Client: The target is bovine interferon beta-2, an antiviral signalling protein. The site is a mostly helical surface where glutamates lie beside hydrophobic side chains.

Target sequence: RSYSLLRFQQRRSLALCQKLLRQLPSTPQHCLEARMDFQMPEEMKQAQQFQKEDAILVIYEMLQQIFNILTRDFSSTGWSETIIEDLLEELYEQMNHLEPIQKEIMQKQNSTMGDTTVLHLRKYYFNLVQYLKSKEYNRCAWTVVRVQILRNFSFLTRLTGYLRE

Starting nanobody: QLQLQESGPGLVKPSETLSLTCTVSGGSTSRVMAEVGWIRQPPGKGLEWIGHIFYNGSTNYNPSLENRVTISVDTSKNQFSLKLSSVTAADTAVYYCARLSLVTINLPPPKVKYRGQGTLVTVSS

A model of the two together, with the target as the first chain:
Amino acid sequence: RSYSLLRFQQRRSLALCQKLLRQLPSTPQHCLEARMDFQMPEEMKQAQQFQKEDAILVIYEMLQQIFNILTRDFSSTGWSETIIEDLLEELYEQMNHLEPIQKEIMQKQNSTMGDTTVLHLRKYYFNLVQYLKSKEYNRCAWTVVRVQILRNFSFLTRLTGYLRE
Amino acid sequence: QLQLQESGPGLVKPSETLSLTCTVSGGSTSRVMAEVGWIRQPPGKGLEWIGHIFYNGSTNYNPSLENRVTISVDTSKNQFSLKLSSVTAADTAVYYCARLSLVTINLPPPKVKYRGQGTLVTVSS
């Protein structure tokens, strides 16, 4: 199965998502709270060792989680609803492209490192959401989460590069 | 161009179920199906939100209607539907299917991004 078209479409989409997210205002000067370092699972440091199927499962999970975060109450930020709407639509389109492939992989019950990595990713994103909740979705907390999402997009871009084979 | 087209019976008897289908065509139909729903306009009144369904299957219904409303999606046909049970004359209205803004999913009533032409449904004996 050729992933060349999927890889091209995903990389274009991720570049657009990063561009959109960078257009949102970043005003951390009055945000004096300690910066939390949300570490991605250690498996991500060895992402070049993922089989293509594992990479697809990871990409799909990350897109779903980022989508879920961005539907939460960002009203305190003053962020453009239009920019967030465009970002959510782009994420949803890419999730739709991956969904048939992700379902096919899960049906084969391919017991791989991808399943463990997905569980660890769910914990990571759960912690991001709990952080937002603990700060009552204030502007400063969203600034921290925006940085994490930008890092997530950079990782996703590298991960789509492994779909060549 | 994205188009939303309502279809269904224009006349429904009291106590029966009003059933409408919206067919989505043109543009990127996958993006439309992310959040879709129904609104109506009773004669001489303003627009009333009925409910919507989000891409993950979750639904939000107008509390005044929630016991009688079901919204469902068939992505293979690019269609979504409304069923409103136990109708009365008060349910006579122009019904519109709509694509709703993703950023207002947790703040009913959601903003309408696109809507169809509307279809009149009359509830009468």

Consultant: The structures and the effect of every sequence change come from computational predictions, not measurements. Numbering runs sequentially along each chain, without an antibody scheme. Initially, the binder's CDR1 and CDR2 loops meet target F67, E90 and Y92, while CDR3 covers the region around target E81, E85 and E89.

Client: The first trial is S30→Q in CDR1, where serine grazes target Y92, E93 and N96. Would it be preferred over the starting design?

Consultant: No, neither is predicted to bind better. Q30 has a backbone hydrogen bond with target Y92, but the longer side chain appears to add little. The starting design remains our baseline, the best design so far.

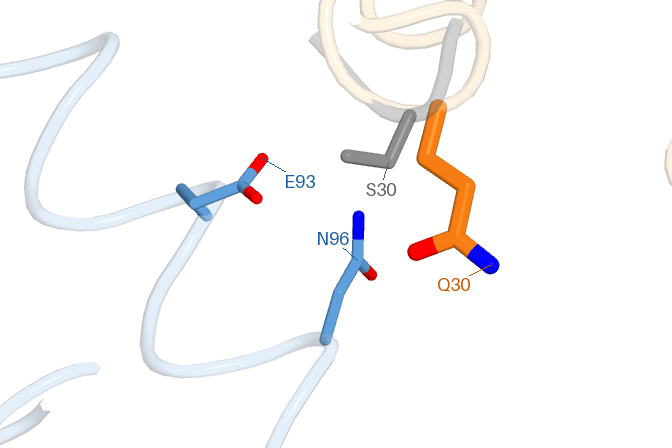
S30→Q is shown with the old side chain gray, the new one orange, and target E93 and N96 blue. Each close-up shows one of several predicted models, with close polar atoms joined by dashes; the text goes by what most predictions agree on, which may be fewer bonds.

Client: K111 in CDR3 forms a salt bridge with target E81. How does K111→R affect the bound state?

Consultant: Its predicted stability is about the same, so lysine stays. Arginine makes the same bridge, suggesting that either positive side chain serves.

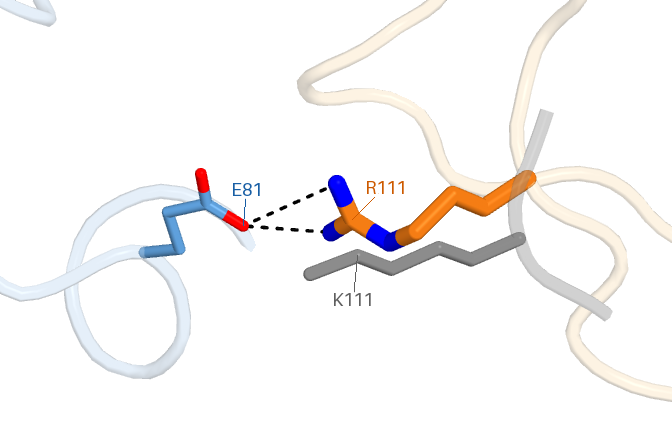
K111→R is shown beside target E81.

Client: K113 in CDR3 pairs with target E85 and E89. Does the K113→A variant bind more tightly than the baseline?

Consultant: No, predicted binding is weaker, and the substitution is dropped. There is no reliable pose to inspect, but removing a positive charge beside these glutamates is a plausible cause.

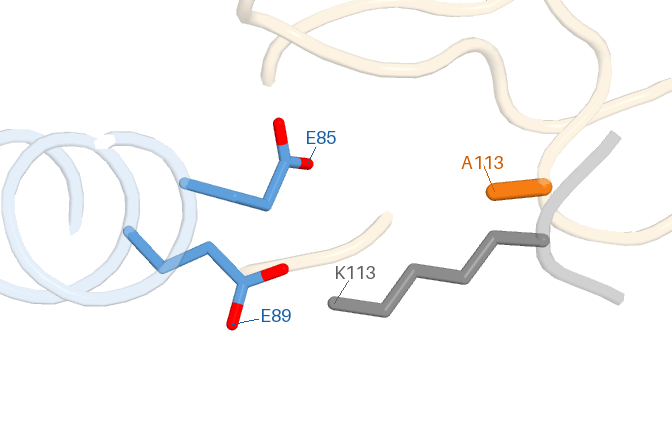
K113→A is shown with target E85 and E89.

Client: R99 in CDR3 also bridges to target E85 and E89. Does R99→K leave binding unchanged?

Consultant: Yes, essentially, in the prediction, and the baseline stands. Lysine only brushes target E89, so these particular bridges seem dispensable, at least while the positive charge remains.

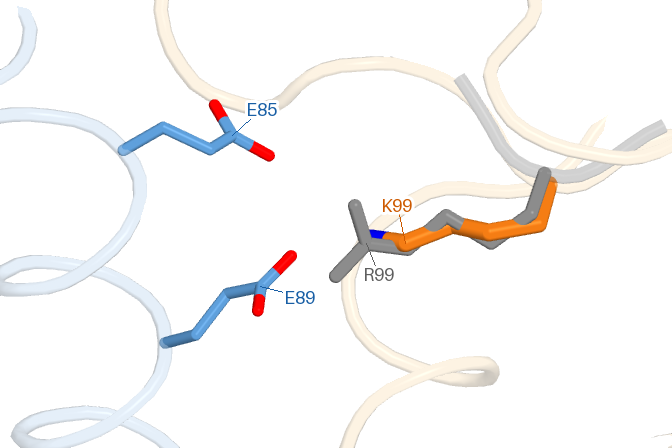
R99→K is shown with target E85 and E89.

Client: L102 in CDR3 rests against target E85, L88 and E89, with a backbone hydrogen bond to E85. Is L102→Y predicted to be an improvement?

Consultant: No, it is a step backward, so leucine stays. The variant's placement is too uncertain to describe contacts. Tyrosine may be too bulky or polar for this spot.

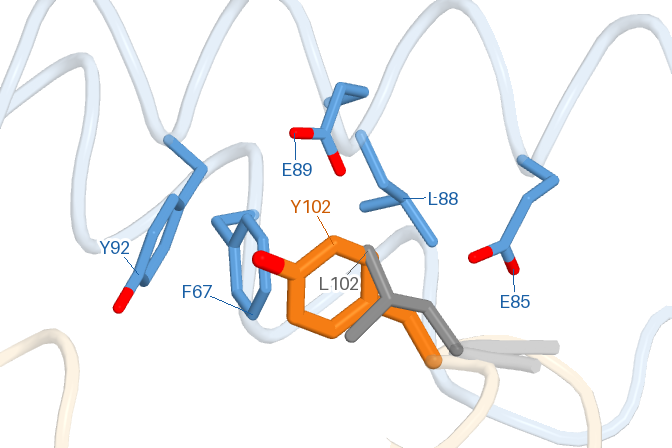
L102→Y is shown among target F67, E85, L88, E89 and Y92.

Client: I105 in CDR3 lightly touches target T71. Would I105→N be preferred for engaging the target?

Consultant: No, the two are predicted to bind about equally, and isoleucine stays. Asparagine hydrogen-bonds to target E81 and the backbone of F74. Those bonds may merely repay the cost of taking polar groups out of water.

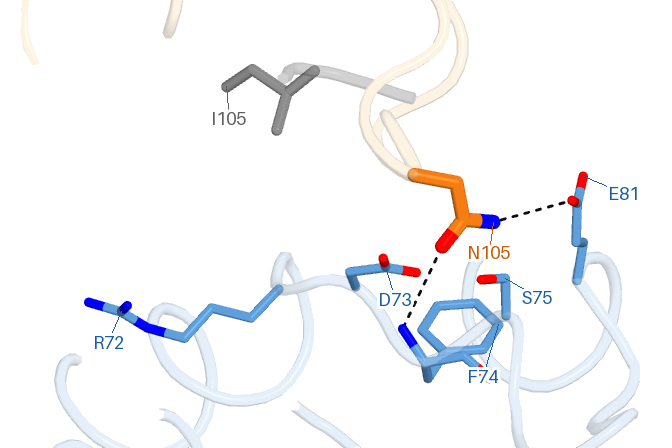
I105→N is shown near target D73, F74 and E81, with the old binder laid onto the new pose.

Client: L107 in CDR3 has no consistent target contact. How would you characterise the impact of L107→R?

Consultant: The modelled bound state is stabilised, and this becomes the baseline. Arginine only skims target T71 and D73, so direct contacts explain little. Replacing a hydrophobic side chain with a positive one may suit the acidic surroundings.

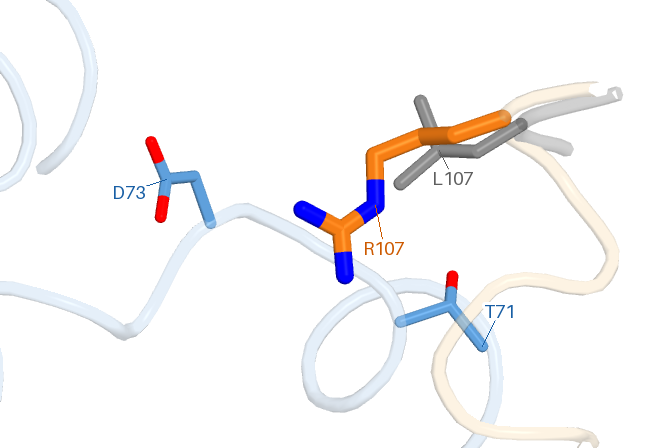
L107→R is shown near target T71 and D73, with the old binder overlaid on the new pose.

Client: In this baseline, Y55 in CDR2 hydrogen-bonds to target Y60 and Q64, has a backbone hydrogen bond with Y92, and lies against Y60, Y92, M95, N96 and E99. Does Y55→F tighten binding?

Consultant: No, the prediction is that binding is probably weaker, so tyrosine stays. Phenylalanine sits against target F67 and N68 instead, and binder R31 loses its bridges to target E89 and E90. The hydroxyl may help position this part of the binder.

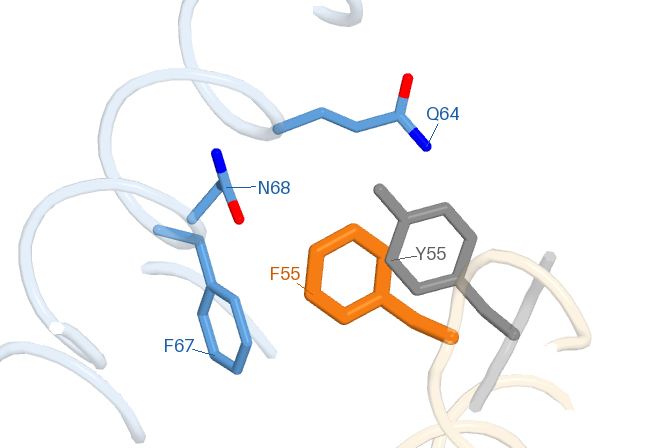
Y55→F is shown with target Q64, F67 and N68, with the old binder superimposed on the new pose.

Client: E35 in CDR1 lies near the likewise negative target E89. Does E35→F leave binding unchanged?

Consultant: No, predicted binding goes up, and the substitution joins L107→R in the baseline. Phenylalanine makes no lasting target contact, so relief of charge repulsion is the likely reason. Among other shifts, binder R99 gains a bridge to target E85.

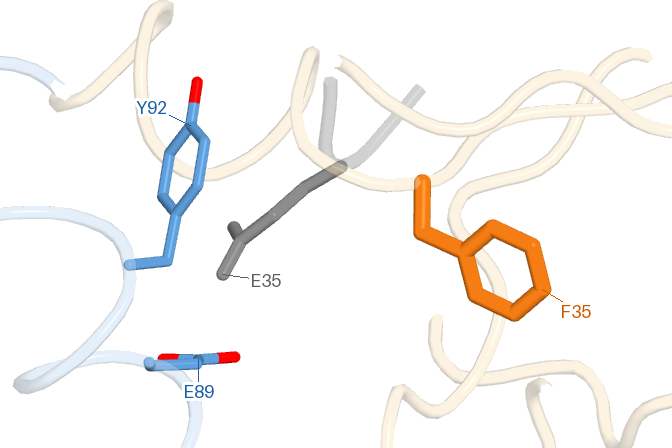
E35→F is shown with target E89 and Y92.

Client: F54 in CDR2 leans on target F67. Is F54→M expected to improve on the baseline?

Consultant: No, they are roughly equal, and phenylalanine stays. Methionine has no persistent target contact, while binder I105 now reaches target F67. The aromatic contact may be minor, or I105 may compensate.

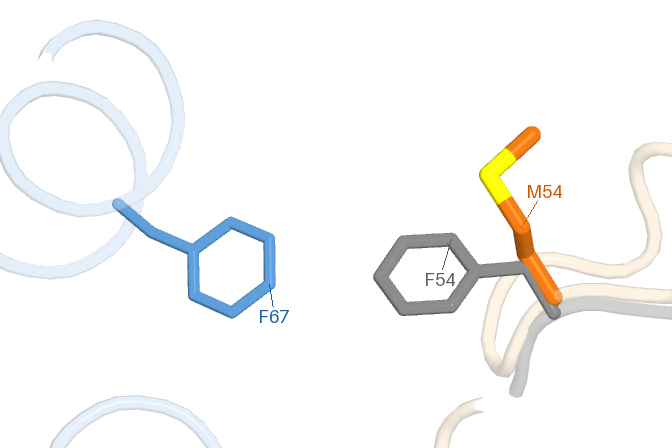
F54→M is shown beside target F67.

Client: N106 in CDR3 hydrogen-bonds to target T71. Would N106→Y be preferred?

Consultant: No, neither has a predicted advantage, so the baseline holds. Tyrosine lies against target T71, and that packing may offset the lost hydrogen bond.

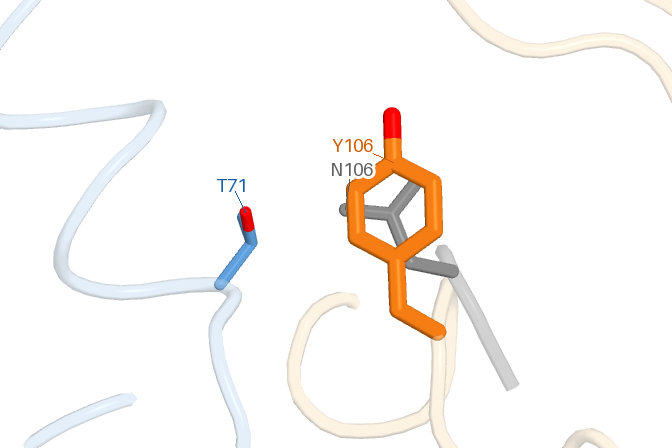
N106→Y is shown beside target T71.

Client: Binder Y55 now rests on target Y92. What does Y55→I do to the bound state?

Consultant: It is predicted to destabilise it, so tyrosine is retained. Isoleucine still touches target Y92, but binder F54 loses target F67, and binder S30 loses its backbone hydrogen bond with target Y92. Together with the phenylalanine trial, this suggests that both tyrosine's ring and its hydroxyl contribute.

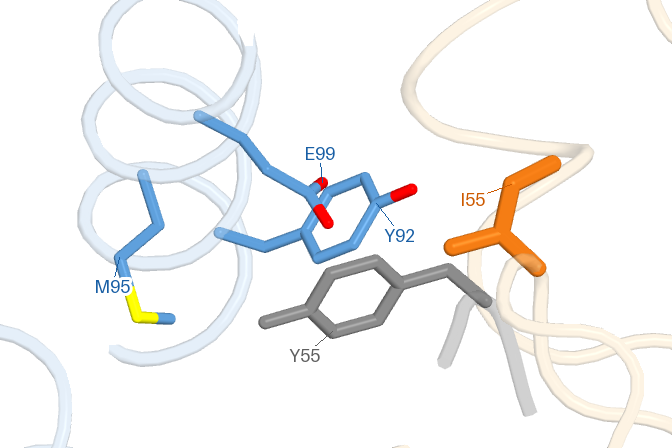
Y55→I is shown with target Y92, M95 and E99.

Client: S101 in CDR3 makes only glancing contact with target E85. Does the S101→K variant bind more tightly?

Consultant: No, computed binding is essentially unchanged, and serine stays. Lysine also just grazes target E85. It forms no salt bridge, so the added charge may be poorly placed to help.

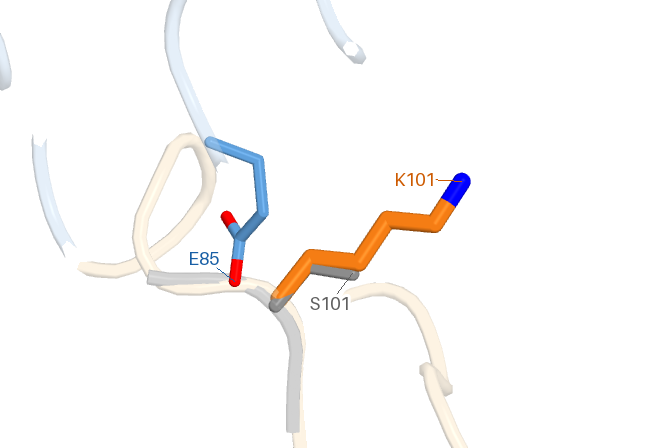
S101→K is shown beside target E85.

Client: Binder L102 still sits against target E85, L88 and E89, with its backbone bond to E85. Does L102→K leave binding unchanged?

Consultant: No, predicted binding falls sharply, and the substitution is discarded. Lysine keeps the backbone bond, contacts target F67, L88, E89 and Y92, and even forms a salt bridge with E89. However, the pose shifts, and binder R31 loses its own bridge to that glutamate. Putting a charge among hydrophobic residues probably costs more than the new bridge returns.

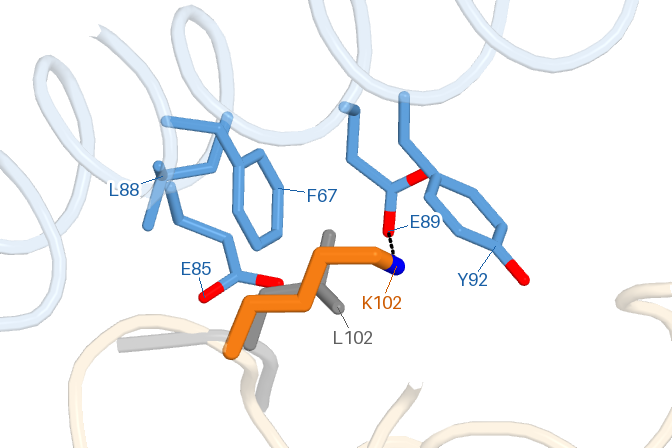
L102→K is shown among target F67, E85, L88, E89 and Y92.

Client: Starting from that same leucine and its contacts, is L102→R predicted to be an improvement?

Consultant: No, it is a large step backward, and leucine stays. No dependable pose emerges. With tyrosine, lysine and arginine all faring worse, the position appears to need a moderately sized, nonpolar side chain.

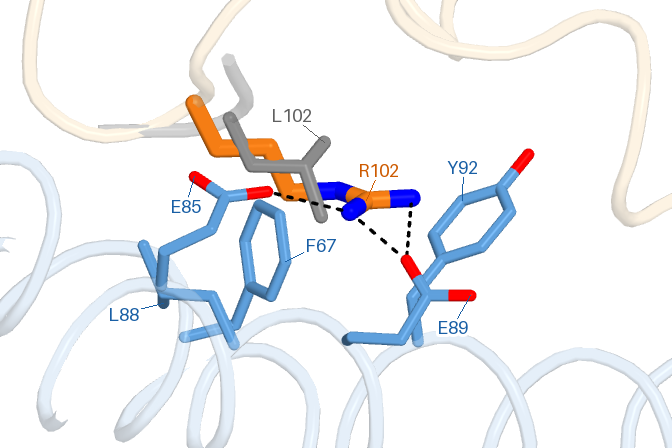
L102→R is shown among target F67, E85, L88, E89 and Y92.

Client: Binder K111 still pairs with target E81. Would K111→R be preferred on the current baseline?

Consultant: No, predicted binding is again about equal, so lysine stays. Arginine preserves the bridge, supporting the idea that the two are interchangeable here.

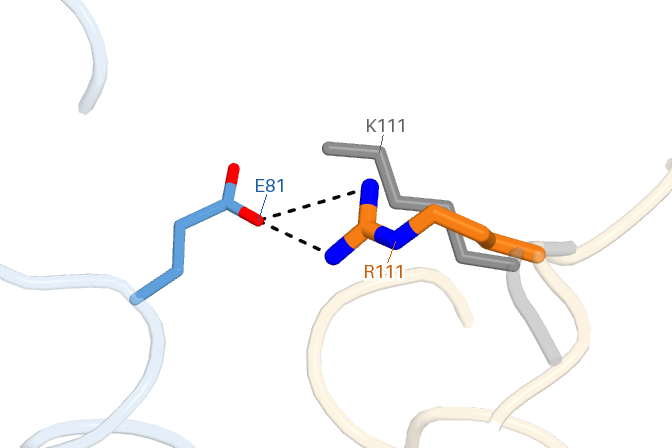
K111→R is shown with target E81.

Client: How does N106→I affect the bound state, given the binder asparagine's hydrogen bond to target T71?

Consultant: The modelled complex is destabilised, and asparagine stays. Isoleucine contacts target T71 and R72, while binder S30 loses its bonds with target Y92 and E93, and binder R31 its bridge to target E89. Since tyrosine is tolerated, losing asparagine's hydrogen bond is not a sufficient explanation. Isoleucine's branching near the backbone may suit the loop poorly.

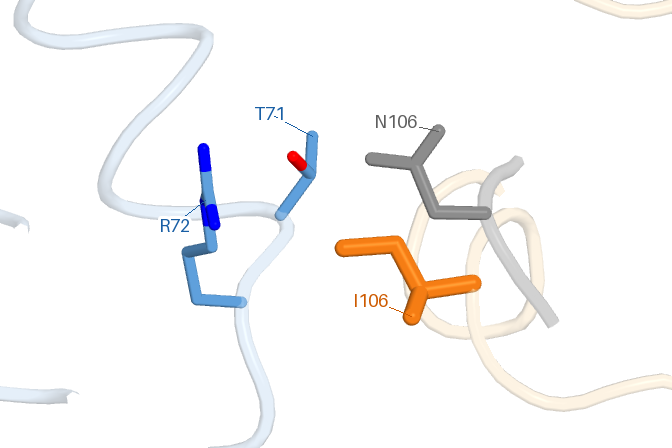
N106→I is shown with target T71 and R72.

Client: Binder F35 has no stable contact with the target. Does the F35→L variant bind more tightly?

Consultant: Yes, slightly, according to the prediction, and it becomes the baseline. Leucine makes no regular target contact either. Binder S101 gains a hydrogen bond to target E85, while binder L102 loses its packing there. The smaller side chain may let CDR3 settle differently, but the contacts give no clear explanation.

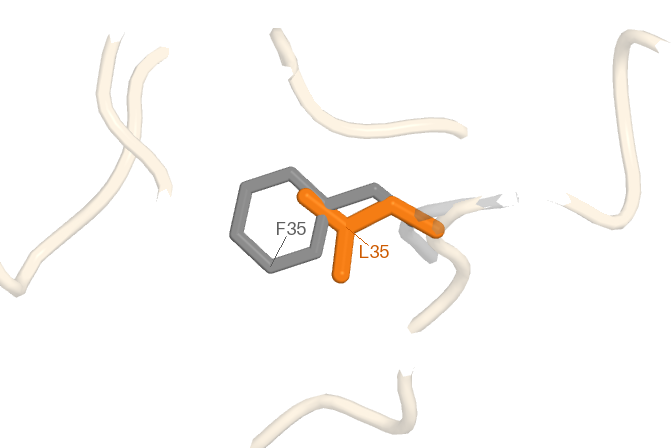
F35→L is shown with no target residue close enough to be drawn.

Client: Which design is best overall?

Consultant: The one carrying L107→R and E35→L, the latter reached through phenylalanine. It is predicted to bind far better than the starting design. Its interface is confidently modelled, and binder R107 now forms a salt bridge with target E81.

Final sequence: QLQLQESGPGLVKPSETLSLTCTVSGGSTSRVMALVGWIRQPPGKGLEWIGHIFYNGSTNYNPSLENRVTISVDTSKNQFSLKLSSVTAADTAVYYCARLSLVTINRPPPKVKYRGQGTLVTVSS

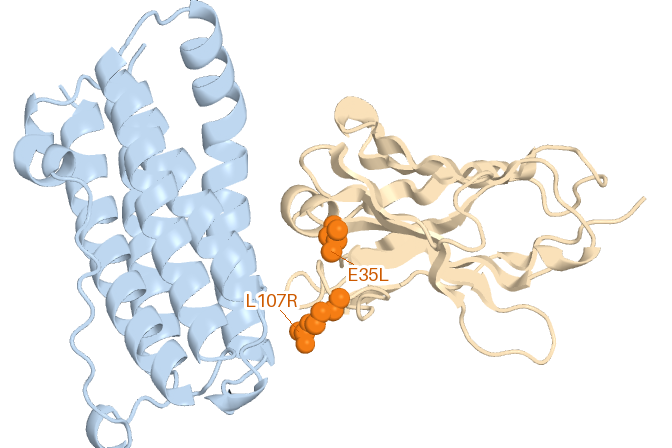
The final complex is shown with the target pale blue, the binder pale orange, and side chains that differ from the start as orange spheres.

Client: What does this target want from a binder?

Consultant: The predictions favor a hydrophobic centre bordered by positive charge. Binder L102 and V103 lie against target L88 and make backbone hydrogen bonds with E85, while V103 also reaches target F74 and I84. Binder Y55 rests on target Y92 and is best left as tyrosine.

Around them, binder R99 and K113 pair with target E85 and E89, binder R107 and K111 with target E81, and binder R31 with target E89, E90 and E93. Lysine or arginine serves at binder positions 99 and 111. The roles of binder R31 and V103 are inferred from contacts alone.

On the binder, the predictions favor leucine over glutamate at 35 and arginine over leucine at 107. They argue against bulky or positive side chains at 102, alanine in place of the charge at 113, and isoleucine at 55 or 106. An extra hydrogen bond or salt bridge does not by itself ensure better predicted binding, because the side chain must also suit its surroundings.